Mutating a nanobody against DNA polymerase III subunit chi

The starting design was a 113-residue nanobody (VHH) set against a mostly helical patch on the chi subunit of DNA polymerase III from Gammaproteobacteria. All structures and changes in binding described here were computed, not measured.

Target: MKEVDFYILSKDDIGSTMMFVCKLSEKAYKMKKSISILTPNHDFSEKLSELLWGFKKESFLPNTIKISKKKECSNSISVTHNEDFLDNSDVLINLSDQDMDNCQSANRLIEIIPNNEELKKRARKKYKEYKESNYDVRSHNIK

Starting nanobody: EVQLVESGGGVVQPGGSLRLSCVASRIDLSLYVMAWYRQTPGNQRDWLATISRRGITFYADSVKGRFTVSRDNAKNTVYLQMNSLRPEDTALYYCRDFYHDYWGQGTLVTVSS

Residues are numbered sequentially along each chain, with no antibody scheme, and mutations are always the nanobody's. In its CDR1, L31, Y32 and V33 lay against target K57, K56 and L51, respectively. CDR2 gathered around target E50, with a hydrogen bond from S52 and a salt bridge from R54, while F58 covered target K47 and L51. In CDR3, F98 rested on target M19, L51 and F55, and Y99 hydrogen-bonded to target K56. Framework W47 lay across target D13, I14 and G15, and R45 made a backbone hydrogen bond to target K11.

Each design was made from, and compared with, the best one so far, called the working design.

1. F58->E put a carboxylate in place of the CDR2 ring that lay on target K47 and L51. This was predicted to destabilize the complex, and no reliable pose emerged. Glutamate might pair with the lysine, but it is probably a poor cover for the leucine.

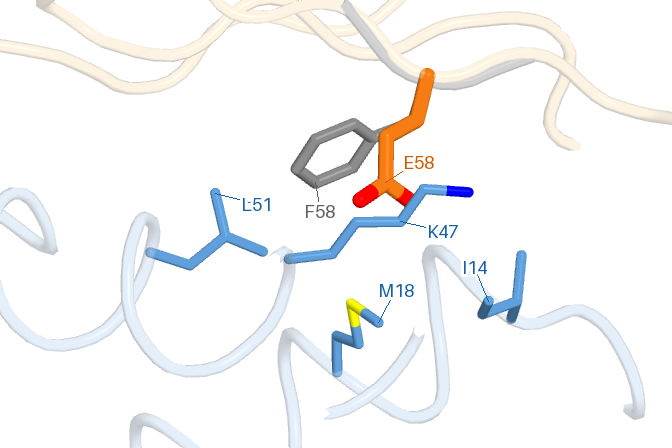
F58->E overlaid on the earlier pose near target K47 and L51, with the old side chain gray, the new one orange and target residues blue. Only one of the repeated predictions is pictured each time, with dashes for its possible hydrogen bonds; only those that persist from model to model count as bonds in the text.

2. F58->N replaced the same ring with a small, neutral amide. The model predicted a less stable complex and could not place the nanobody with confidence. Charge was therefore unlikely to be the whole problem with glutamate, since both mutations gave up nonpolar surface.

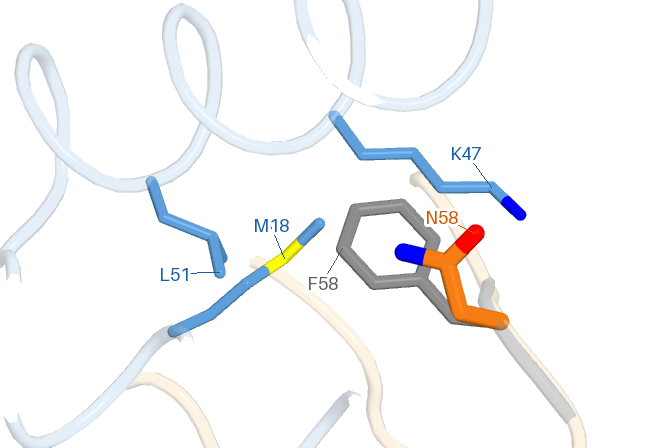
F58->N overlaid on the earlier pose near target M18, K47 and L51.

3. F58->Q was combined with F98->M and Y99->K, removing rings that touched target K47 and L51, the M19/L51/F55 patch, and K56, respectively. Together they were predicted to destabilize the complex. The pose was uncertain, and no single mutation could be blamed, although a lysine beside target K56 could be repelled.

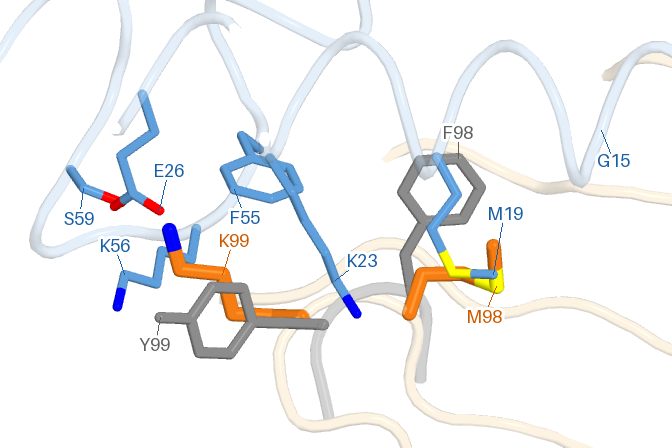
F98->M and Y99->K overlaid on the earlier pose near target M19, F55 and K56.

4. F58->D, over target K47 and L51, accompanied the same F98->M and Y99->K beside target F55 and K56. Destabilization was again predicted, without a trustworthy pose. An acid at 58 did not rescue a design stripped of three aromatic side chains.

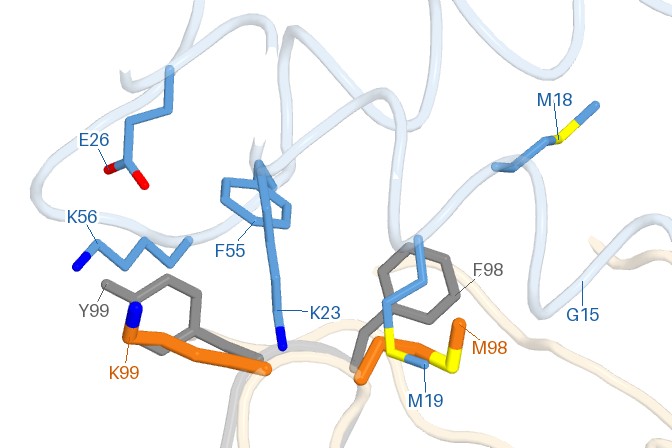
Y99->K and F98->M overlaid on the earlier pose near target M19, E26, F55 and K56.

5. Y32->Q changed a residue lying on target K56, while I56->Y and F58->W enlarged those against target E50 and against K47 and L51. The set was predicted to destabilize the complex and left the binding mode unresolved. Two bigger rings may have crowded CDR2, but the loss of Y32 could also have mattered.

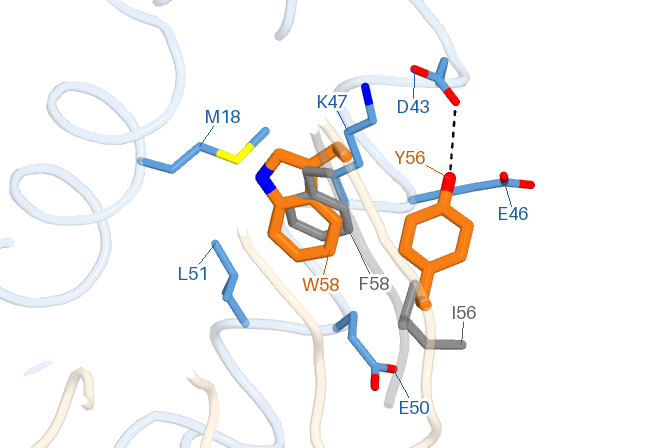
F58->W and I56->Y near target K47, E50 and L51.

6. F58->L kept a hydrophobic residue over target K47 and L51 but removed the ring. It was predicted to destabilize the complex, with no dependable pose. Hydrophobicity alone seemed insufficient here, so shape probably counted too.

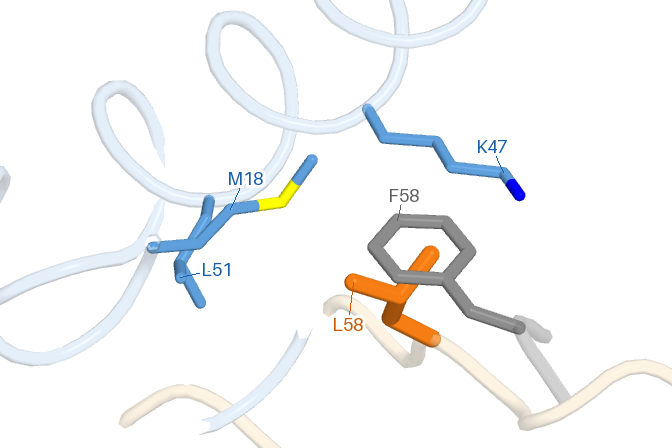
F58->L near target M18, K47 and L51.

7. R53->W, I56->M and F58->I altered CDR2 residues that touched target G54, E50, and K47 with L51, respectively. The combination was predicted to stabilize the complex and became the working design. The new tryptophan hydrogen-bonded to the backbone of the target's own W53 and lay along target G54, K56 and K57. M56 reached target L51 as well as E50, while I58 kept only K47. Nanobody S52 moved from target E50 to G54, losing its hydrogen bond, and F98 left target F55. Methionine may have made up for the smaller residue at 58 by covering target L51, but no mutation was tested alone.

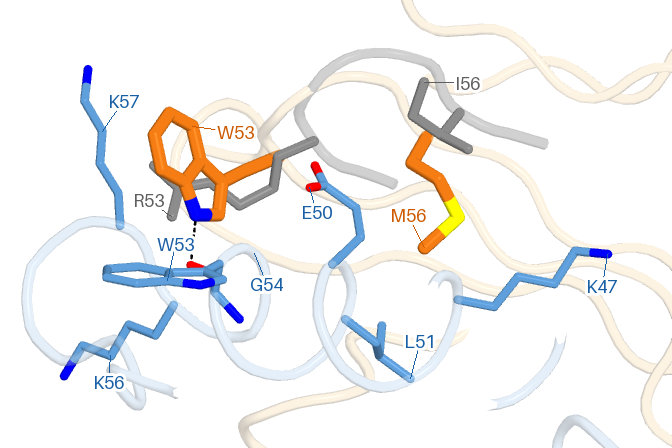
R53->W and I56->M near target E50, L51, W53, G54, K56 and K57.

8. F98->T shortened the CDR3 residue resting on target M19. Strong destabilization of the complex was predicted, and no clear pose was found. Methionine sits well against aromatic rings, and a small, partly polar threonine probably could not supply that contact.

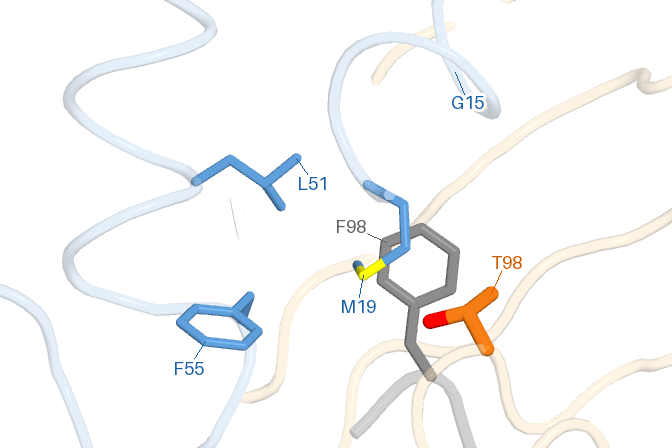
F98->T near target G15, M19, L51 and F55.

9. R54->E reversed the charge of a residue that formed a salt bridge with target E50 and touched target W53 and G54. This was predicted to destabilize the complex. The pose was uncertain, but the likely cause was an attractive pair becoming two neighboring acids.

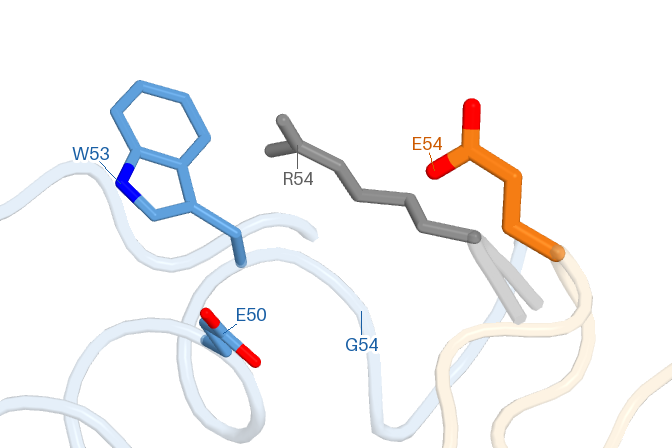
R54->E near target E50, W53 and G54.

10. R54->H changed the salt-bridge partner of target E50, and I58->K the residue on target K47. With them, Y99->P removed a ring that now hydrogen-bonded to target E26 and touched F55 and K56. The complex was predicted to be greatly destabilized, with no convincing pose. Histidine is mostly uncharged, lysine would face another lysine, and proline constrains a loop, so any of them could have contributed.

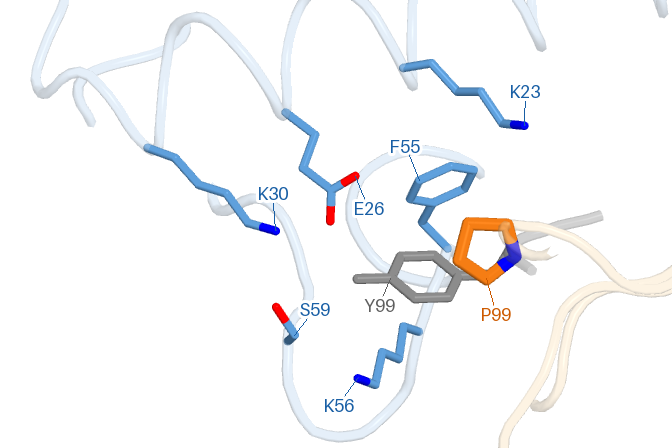
Y99->P overlaid on the earlier pose near target E26, F55 and K56.

11. L31->S changed a residue that lay on target K57 and shared a backbone hydrogen bond with it. I58->G removed the side chain on target K47, and Y99->F took the hydroxyl from the ring beside target E26, F55 and K56. The three were predicted to destabilize the complex sharply. No firm pose emerged; lost packing at 31 and 58 was one possible cause.

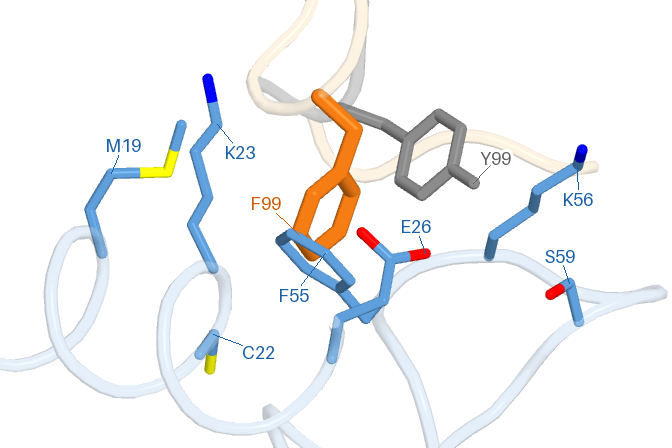
Y99->F overlaid on the earlier pose near target M19, C22, E26, F55 and K56.

12. Y32->F, S52->E and D101->S changed residues that lay on target K56, lay on target G54 and grazed target K23, respectively. A large loss of stability was predicted, and the nanobody could not be positioned reliably. Glutamate at 52 would bring bulk and negative charge close to target E50, though its effect was not isolated.

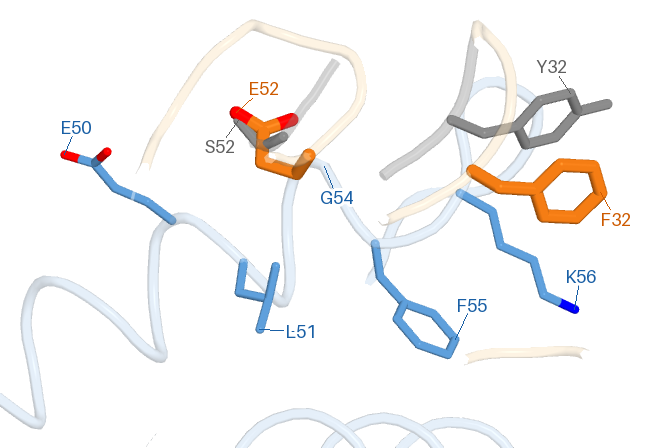
S52->E and Y32->F near target E50, G54 and K56.

13. Y99->F, now alone, removed the hydroxyl from the residue that hydrogen-bonded to target E26 and touched F55 and K56. It was predicted to stabilize the complex greatly, and was carried into the working design. The pose shifted, and F99 settled against target M19, C22, L51 and F55. Nanobody D46 gained a salt bridge with target K11, and S52 recovered its hydrogen bond to target E50. In exchange, L31 lost its backbone bond to target K57, Y32 left target K56, and V33 left target F55.

Without a hydroxyl needing a partner, the ring was probably free to enter a nonpolar site. The same mutation had appeared in design 11, which shows how companions can mask a favorable change.

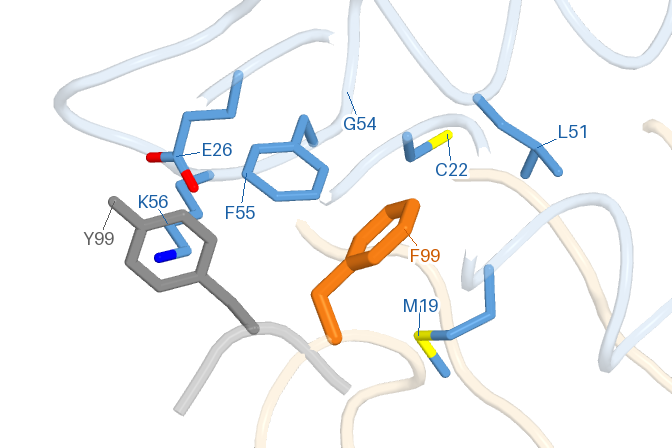
Y99->F near target M19, C22, E26, L51, F55 and K56.

14. W53->K put a flexible, positive side chain in place of the nanobody tryptophan, which now lay on target E50, W53 and G54. Stabilization of the complex was predicted, and this became the working design. K53 touched target G54 and hydrogen-bonded to the backbone of target K56, while nanobody R54 regained its salt bridge with target E50. Removing the bulky ring may have given that pair room to form in the shifted pose.

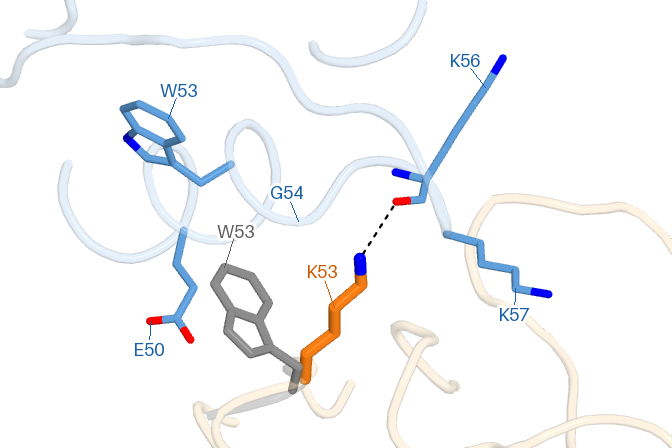
W53->K near target E50, W53, G54, K56 and K57.

15. V33->L enlarged a residue that only brushed target L51 and G54. It came with M56->K, on target K47, E50 and L51, and F99->S, on target M19, C22 and F55. These were predicted to destabilize the complex severely, leaving no credible pose. Two nonpolar contacts had turned polar at once, a plausible explanation, though the shares could not be separated.

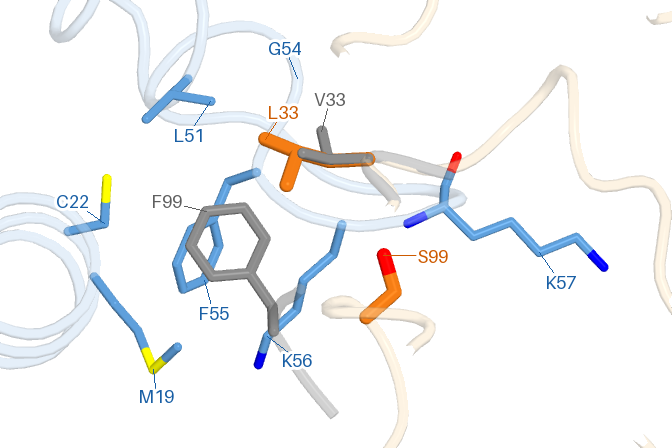
F99->S and V33->L overlaid on the earlier pose near target M19, C22, L51, G54 and F55.

16. V33->Y placed a large ring where valine made light contact with target L51 and G54. The prediction was a far less stable complex, with an uncertain pose. Light contact need not mean spare room, and tyrosine may have collided with the target helix.

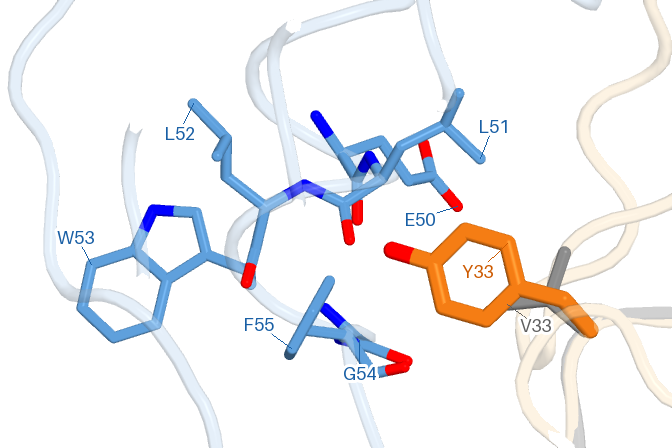
V33->Y overlaid on the earlier pose near target E50, L51, G54 and F55.

17. M56->D put a short acid in place of the methionine spanning target K47, E50 and L51. It was predicted to destabilize the complex heavily, and the binding mode was unresolved. Aspartate would probably leave target L51 less covered while bringing like charge toward target E50.

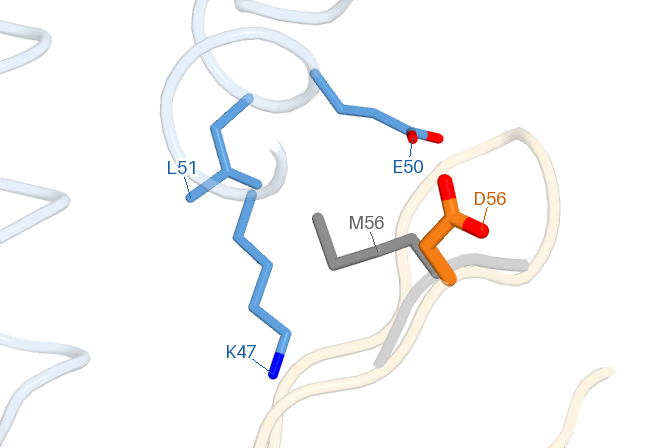
M56->D overlaid on the earlier pose near target K47, E50 and L51.

18. F99->M exchanged the ring on target M19, C22 and F55 for a flexible hydrophobic chain. This was predicted to destabilize the complex markedly. M99 kept target F55 and touched K23 but lost M19 and C22, while nanobody F98 moved off target G15 and onto F55. The site seemed to need the flat, rigid shape of phenylalanine as well as its nonpolar character.

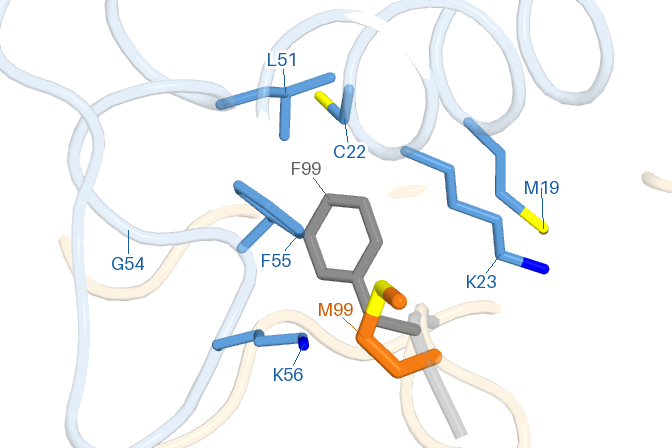
F99->M near target M19, C22, K23 and F55.

The best design overall was design 14, which differed from the start by R53->K, I56->M, F58->I and Y99->F. It was predicted to form a far more stable complex, with a confidently modelled interface.

Final nanobody: EVQLVESGGGVVQPGGSLRLSCVASRIDLSLYVMAWYRQTPGNQRDWLATISKRGMTIYADSVKGRFTVSRDNAKNTVYLQMNSLRPEDTALYYCRDFFHDYWGQGTLVTVSS

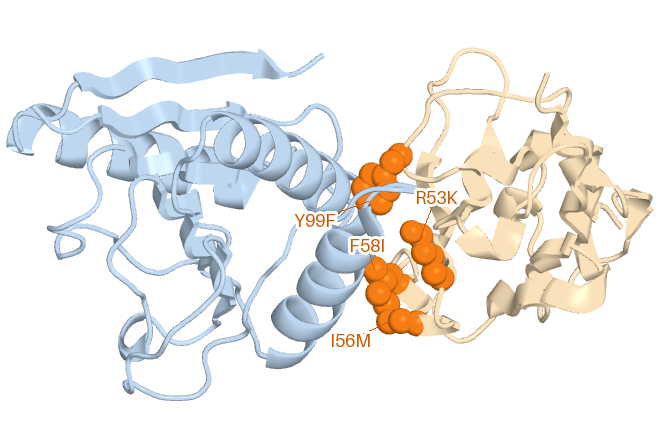
The whole final complex, with the target pale blue, the nanobody pale orange and the side chains that differ from the start as orange spheres.

Against this target, the predictions favored nonpolar rings in CDR3 over the patch formed by target M19, C22 and F55. Phenylalanine at nanobody position 99 outperformed both tyrosine and methionine, and phenylalanine at 98, on target G15 and M19, was strongly preferred to threonine.

In CDR2, they favored arginine at 54 to pair with target E50, alongside a hydrogen bond from S52, and lysine over tryptophan at 53 in the final pose. Target K47 and L51 were covered by nanobody M56 and I58, although these arrived together and neither was shown to help alone. Nanobody L31 and Y32 rested on target K57. Framework residues Q44 to W47, which were never mutated, held the edge from target K11 to G15.

The predictions argued against acids at nanobody positions 54 and 56 near target E50, polar residues at 58, a bulky ring at 33, and giving up the rings at 98 or 99.